Nanobody substitutions against an AsnC family regulator

The target is an AsnC family transcriptional regulator from Rhodobacterales.

Target sequence: MSTCVFIQIRCRPGTTYRVAEEIALREIHSELYSTSGNFDLLMKLYIPKGEDVGVYINDHLLDIDGIERSLTTMTFKVF

Starting nanobody, numbered sequentially rather than by an antibody scheme: EVQLVESGGGVVQPGRSLRLSCAASGFTFSDSPMHWVRQAPGKGLEWIGNIWYSGRTNYNPSLKSLVTISRDDSTNTLYLQMNSLRAEDTAIYYCAKAKDGEFVFGAIEYLDYWGKGTLVTVSS

Predicted starting complex, target first:
């Protein structure tokens, strides 16, 4: 069963659309939104079955040029 | 209860190396990403980097060539190796972690548990 996570991403000024475009090209997100506040993007994604959550995020997301900071929140239950 | 205790700080001469340790207890260390953060006198907090439970590391780009983070899950110990120390590396060095179920990259305001820090003074 895939693990659902939410990732809030802070981008360098002027890079948000490029980061969002790269995420879309990699086809890693289920949903992706621009947001107000301390982060620029909110992403929902499912970690593939059998993948380590930390390794997957590091290898598929964190190398995108423009990402300054992120916060990943795991989910446990859908109500 | 989560406890993080840093050690290994002290006075060192410029150009020398120093290894800091962080003894962890009160949680499953082998499942937890761990972080190093520092604060120089009169300055804000600066994220140094993290290490995943897999051993994969990420570093603040400005410090990447100067530091190495490692972990020993058999002794629940996090390490920071610092090389070629300079006066500007004088700071209090903290180990830190987020709460379970959260992973942090660079966003130190979301680290929930901190040690009391260990002081490193680089002086001739």
């Amino acid at each position: 069963m895939s693990t659902c996570v939410f990732i809030q991403i802070r981008c360098r000024p002027g890079t948000t659309y490029r980061v969002a475009e790269e995420i879309a090209l990699r086809e890693i997100h289920s949903e992706l939104y621009s947001t107000s506040g301390n982060f620029d993007l909110l992403m929902k994604l499912y970690i593939p079955k059998g993948e380590d959550v930390g390794v997957y995020i590091n290898d598929h997301l964190l190398d995108i040029d423009g990402i300054e900071r992120s916060l990943t929140t795991m989910t446990f239950k859908v109500f | 209860e989560v406890q993080l205790v840093e050690s290994g700080g002290g006075v060192v001469q410029p150009g020398r190396s120093l290894r800091l340790s962080c003894a962890a207890s009160g949680f499953t260390f082998s499942d937890s990403p761990m972080h190093w953060v520092r604060q120089a006198p009169g300055k804000g907090l600066e994220w140094i980097g993290n290490i995943w439970y897999s051993g994969r590391t990420n570093y603040n780009p400005s410090l990447k060539s100067l530091v190495t983070i490692s972990r020993d899950d058999s002794t629940n110990t996090l390490y920071l190796q610092m090389n070629s120390l300079r006066a500007e590396d004088t700071a209090i060095y903290y180990c830190a972690k987020a709460k379970d179920g959260e992973f942090v990259f660079g966003a130190i305001e979301y680290l929930d548990y901190w040690g009391k820090g260990t002081l490193v003074t680089v002086s001739s």

Every structure and binding effect described here is computed, not measured.

Q: The binder's Gly106, in the CDR3 loop, only brushes target Arg69. Is Gly106 to Glu predicted to be enhancing, neutral or detrimental for affinity?

A: Strongly detrimental, so the starting design remains the running best. The mutant cannot be placed reliably on the target. The loop may need glycine's small size or backbone freedom here.

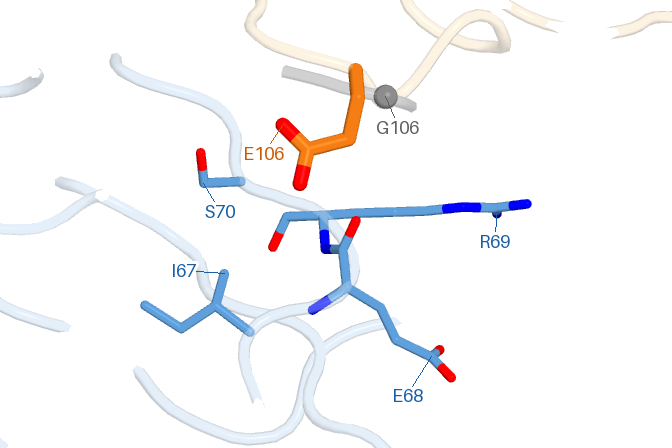
Gly106 to Glu, with the old side chain in gray, the new one in orange, and target Ile67, Glu68, Arg69 and Ser70 in blue. The close-ups each come from a single predicted structure, whose polar contacts are dashed; a bond that most other predictions lack is treated as absent in the text.

Q: The binder's Phe105 rests against target Leu62, Glu68 and Arg69, and shares a backbone hydrogen bond with Ser70. Does Phe105 to Lys reduce affinity?

A: Yes, predicted affinity falls sharply. No dependable complex emerges, probably because a flexible, charged lysine cannot cover this patch as a flat ring does.

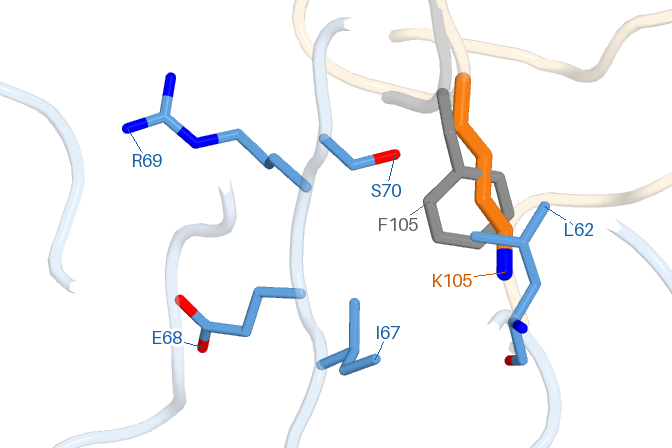
Phe105 to Lys, overlaid on the earlier pose beside target Leu62, Glu68, Arg69 and Ser70.

Q: Would Phe105 to Tyr, on that same patch, likely compromise the binder's hold?

A: Unlikely; the predicted hold stays about the same, and the running best is unchanged. Tyrosine keeps the same packing and backbone bond, suggesting that the ring does the work.

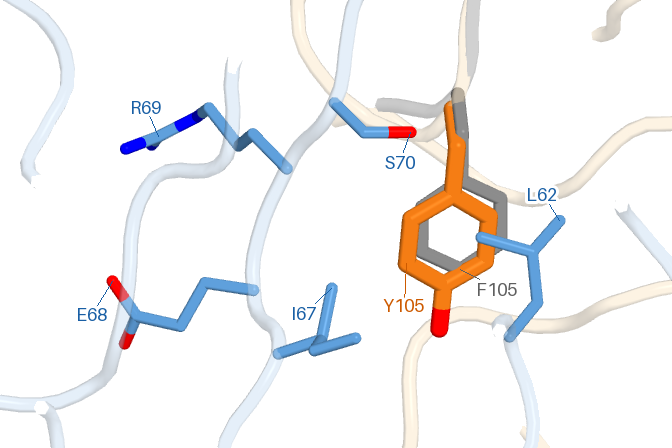
Phe105 to Tyr beside target Leu62, Glu68, Arg69 and Ser70.

Q: One mutant combines Glu102 to Ile, Phe105 to Tyr and Ile108 to Pro. The binder's Glu102 leans on target Leu71, its Phe105 covers the patch just described, and its Ile108 has no lasting contact. If the budget covers only improved binding, does this qualify?

A: It qualifies; predicted binding goes up, and all three substitutions enter the running best. Ile102 lies against target Thr73, Tyr105 adds target Ile67 to its contacts, and Pro108 grazes target Arg69. Proline may stiffen the loop, but no single substitution can be credited, and Tyr105 alone is neutral.

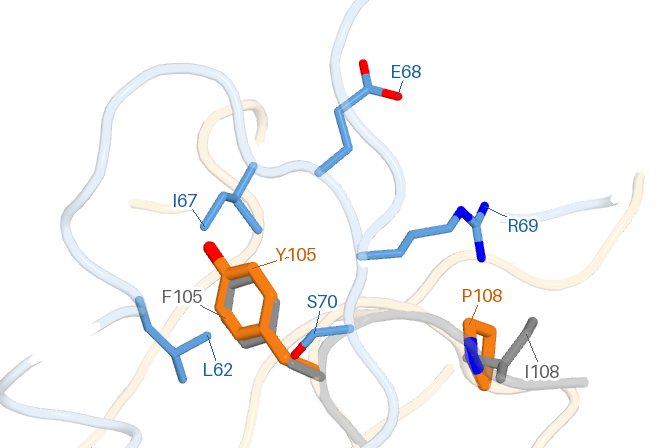
Phe105 to Tyr and Ile108 to Pro near target Leu62, Ile67, Glu68 and Arg69.

Q: The binder's Tyr110, further along CDR3, sits against target Phe39 and Leu71. Could Tyr110 to Val cost some grip?

A: Yes, the modelled grip loosens greatly. The mutant's placement is uncertain, but valine is probably too short to reach both hydrophobic partners.

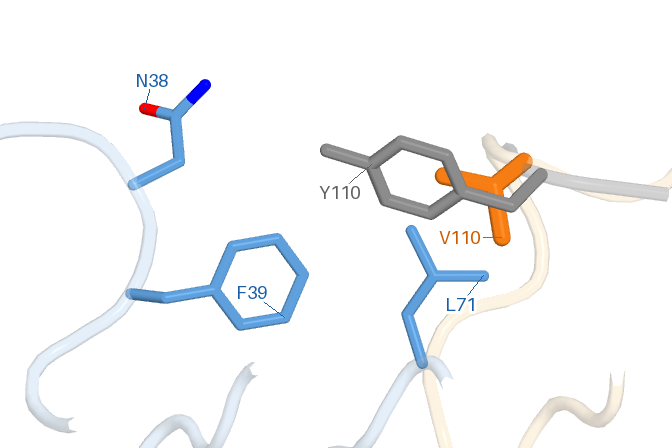
Tyr110 to Val near target Asn38, Phe39 and Leu71.

Q: The binder's Ala107 is tucked against target Arg69. How should Ala107 to Tyr be classified: enhancing, neutral or detrimental?

A: Detrimental to computed affinity, by a wide margin. No convincing bound structure results, and a large ring may simply not fit where a methyl group does.

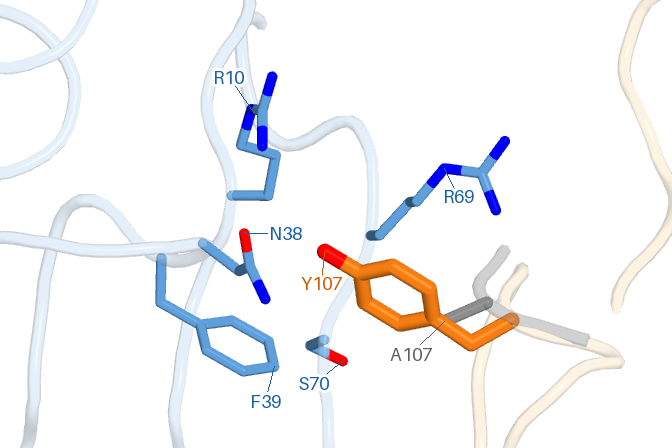
Ala107 to Tyr near target Arg10, Asn38, Phe39 and Arg69.

Q: The binder's Tyr105 covers target Leu62, Ile67, Glu68 and Arg69. Does Tyr105 to Leu reduce affinity?

A: Yes, it greatly reduces predicted affinity. Leucine keeps the backbone bond to target Ser70 and contacts Leu62 and Ser70, but loses Ile67, Glu68 and Arg69. Being hydrophobic seems insufficient here without the breadth of an aromatic ring.

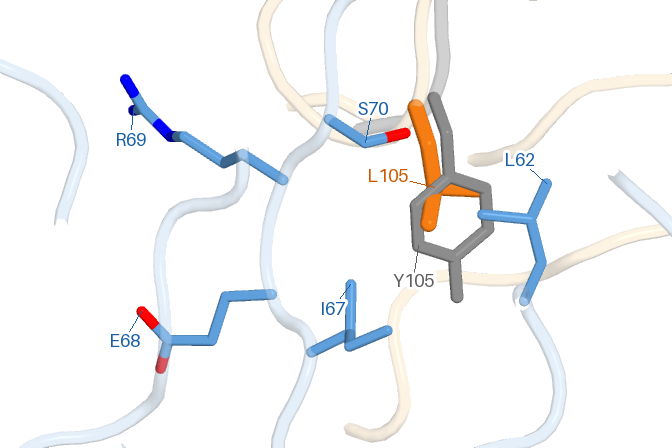
Tyr105 to Leu beside target Leu62 and Ile67 through Ser70.

Q: The binder's Ile102 touches target Thr73. Would Ile102 to Leu likely compromise the hold?

A: Unlikely; the modelled hold is much the same, and the running best keeps isoleucine. Leucine meets target Leu71 instead, apparently trading one contact for a comparable one along the same strand.

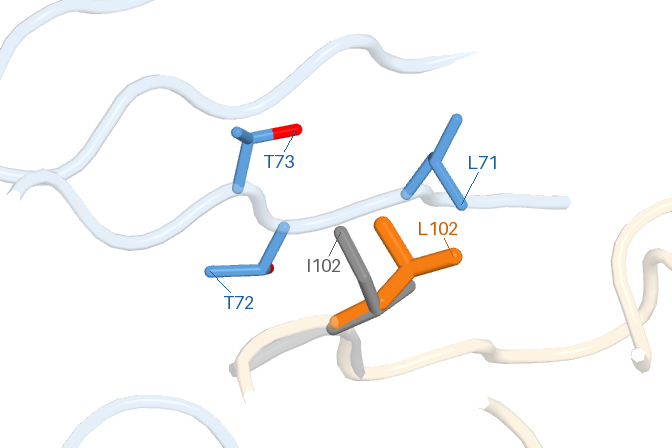
Ile102 to Leu beside target Leu71, Thr72 and Thr73.

Q: The binder's Glu109 forms a salt bridge with target Arg69. On a budget for improvements only, does Glu109 to Tyr qualify?

A: It doesn't; predicted binding goes down. Tyrosine finds no steady partner on the target, so the likely cost is a charge pair lost with nothing to replace it.

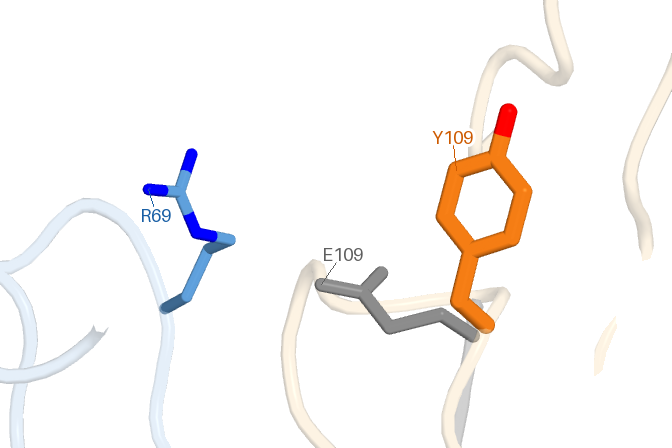
Glu109 to Tyr near target Arg69.

Q: The binder's Asn58, in CDR2, hydrogen bonds to the target's own Asn58. Binder Pro108 grazes target Arg69, and binder Tyr110 meets target Phe39 and Leu71. Could Asn58 to Tyr, Pro108 to Trp and Tyr110 to Ile together cost some grip?

A: Yes, the predicted grip is far looser, and no trustworthy complex forms. Losing the ring at 110 is a plausible cause, given the valine mutant, but the three effects cannot be separated.

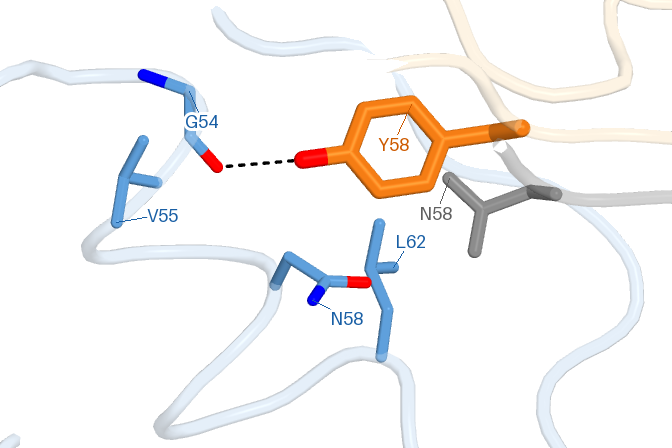
Binder Asn58 to Tyr near target Gly54, Val55, Asn58 and Leu62.

Q: The binder's Phe103 nestles between Val53 and Gly54 on a target helix and Thr72 and Met74 on a target strand, pairing its backbone with that of Thr72. Is Phe103 to His enhancing, neutral or detrimental?

A: Severely detrimental to predicted affinity. The mutant has no well-defined position on the target, and the smaller, more polar ring probably suits this largely nonpolar site poorly.

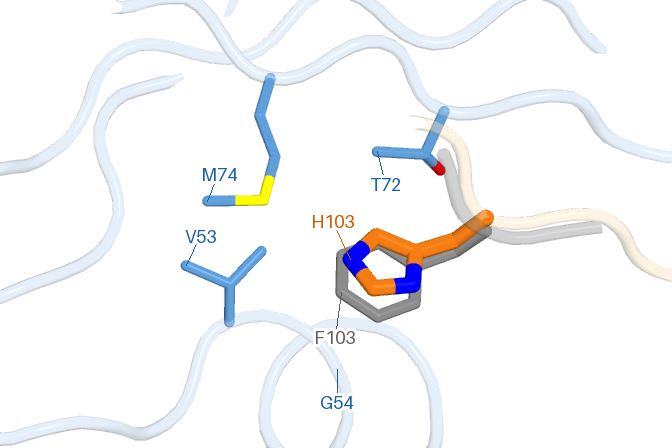
Phe103 to His among target Val53, Gly54, Thr72 and Met74.

Q: The binder's Tyr53, in CDR2, lies against target Asp52 and hydrogen bonds to it. Binder Ile102 meets target Thr73, and binder Tyr105 covers the patch around target Leu62. Does combining Tyr53 to Gly, Ile102 to Val and Tyr105 to Lys reduce affinity?

A: Yes, computed affinity drops steeply, with no reliable contacts to inspect. Lysine at 105 is very damaging alone in the starting design and may be explanation enough, though the other two could contribute.

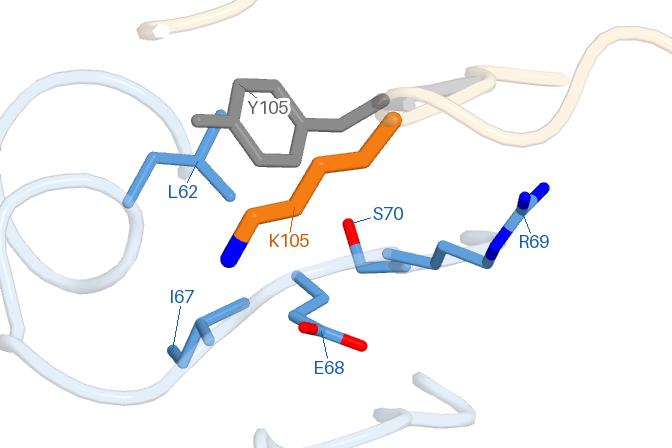
Tyr105 to Lys, overlaid on the earlier pose beside target Leu62 and Ile67 through Ser70.

Q: Would Phe103 to Ser, replacing the binder ring that touches target Val53, Gly54, Thr72 and Met74, likely compromise the hold?

A: Yes, it is predicted to compromise it badly. The bound arrangement becomes uncertain, and a tiny polar serine presumably leaves the space between helix and strand unfilled.

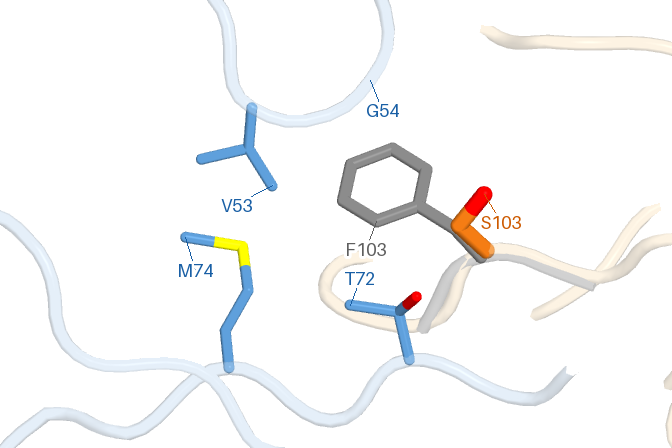
Phe103 to Ser among target Val53, Gly54, Thr72 and Met74.

Q: Phe103 to Trp replaces the same ring between helix and strand. If only tighter binders are worth paying for, does it qualify?

A: It qualifies; computed binding goes up, and Trp103 joins the running best. It keeps the same target neighbors and backbone bond, while binder Arg56 gains packing against target Asp59. Together with histidine and serine, this suggests that the site rewards a large, mostly nonpolar ring.

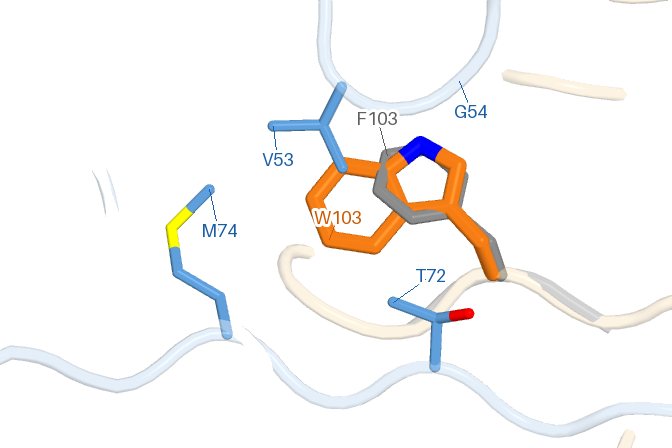
Phe103 to Trp among target Val53, Gly54, Thr72 and Met74.

Q: The binder's Tyr53 still touches and hydrogen bonds to target Asp52. Could Tyr53 to Phe cost some grip?

A: Yes, the modelled grip loosens drastically, and the mutant finds no convincing fit. Removing the hydroxyl may leave a bulky, oily ring beside a charged aspartate with no hydrogen bond to compensate.

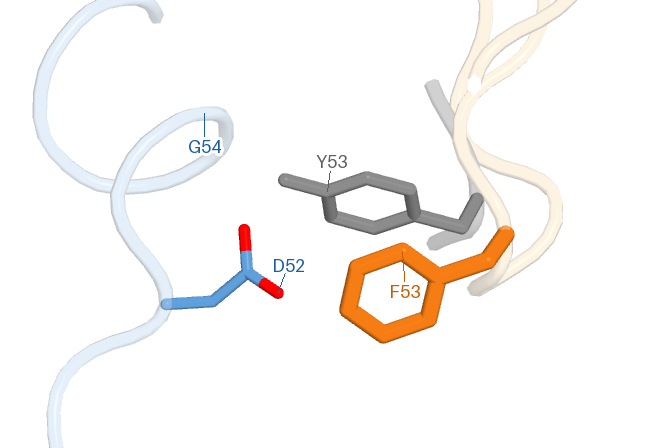
Tyr53 to Phe near target Asp52 and Gly54.

Q: The binder's Trp103 fills the site between helix and strand, its Val104 skims target Ser70 and Leu71, and its Gly106 skims target Glu68 and Arg69. Are Trp103 to Met, Val104 to Asp and Gly106 to Asn together enhancing, neutral or detrimental?

A: Highly detrimental to predicted affinity, with no dependable bound structure. The mutant gives up both the ring at 103 and the glycine at 106, two positions that look sensitive, but blame cannot be assigned to any one substitution.

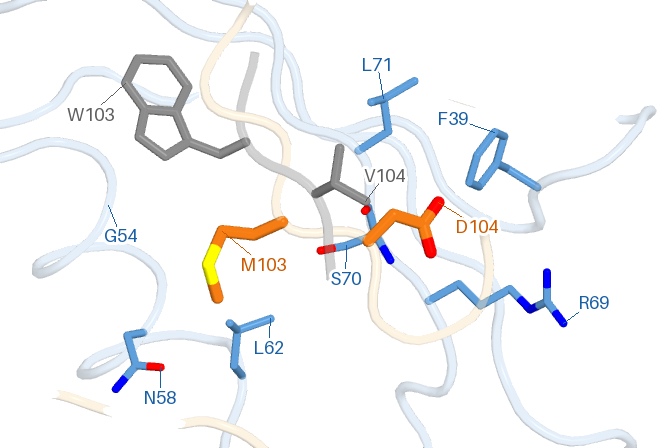
Trp103 to Met and Val104 to Asp, overlaid on the earlier pose near target Gly54, Asn58, Ser70 and Leu71.

Q: Tyr53 to Ala removes both the ring and the hydroxyl that the binder presents to target Asp52. Does it reduce affinity?

A: No, it raises predicted affinity greatly, and Ala53 enters the running best. Alanine hardly reaches Asp52, but binder Trp52 gains a hydrogen bond to the backbone of target Gly54, and binder Arg56 shifts its packing from target Asp59 to target Asn58. Binder Ile102 loses target Thr73, and binder Tyr105 loses target Ile67. A ring at 53 may keep CDR2 from settling against the helix, a cost that tyrosine partly repays with its hydrogen bond and phenylalanine cannot.

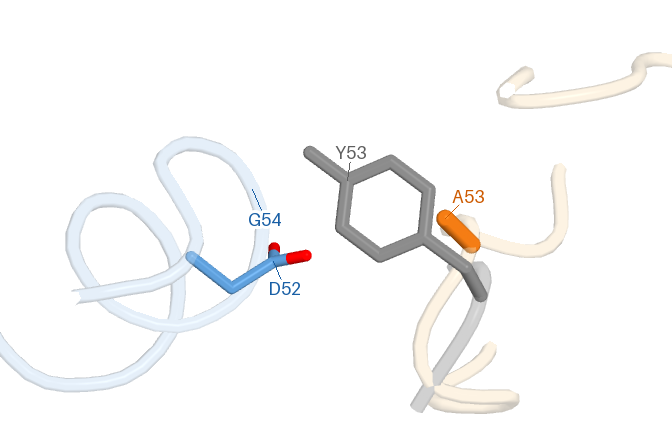
Tyr53 to Ala near target Asp52 and Gly54.

The best design overall carries Tyr53 to Ala, Glu102 to Ile, Phe103 to Trp, Phe105 to Tyr and Ile108 to Pro. It is predicted to bind far better than the start, with a confidently modelled interface.

Final sequence: EVQLVESGGGVVQPGRSLRLSCAASGFTFSDSPMHWVRQAPGKGLEWIGNIWASGRTNYNPSLKSLVTISRDDSTNTLYLQMNSLRAEDTAIYYCAKAKDGIWVYGAPEYLDYWGKGTLVTVSS

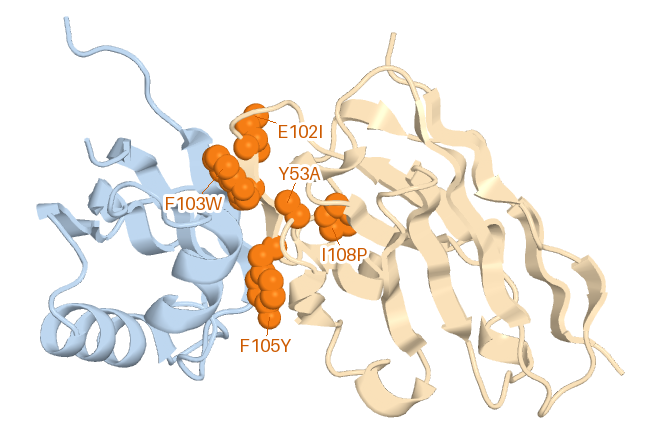
The final complex, with the target in pale blue, the binder in pale orange and the side chains that differ from the start as orange spheres.

The predictions favor a binder whose CDR3 runs along the target's strand, with the backbones of Gly101, Trp103 and Tyr105 bonded to target Met74, Thr72 and Ser70. Aromatic side chains carry the packing: tryptophan at 103, phenylalanine or tyrosine at 105, and tyrosine at 110. The binder also does best with small Gly106 and Ala107 and with Glu109 opposite target Arg69, while position 102 accepts isoleucine or leucine.

In CDR2, the predictions favor a small alanine at 53, with binder Trp52, Arg56 and Asn58 engaging Gly54, Asn58 and Asp59 on the target helix. They argue against phenylalanine at 53, smaller or charged replacements for the three CDR3 rings, added bulk at 106 or 107, and giving up the salt bridge at 109.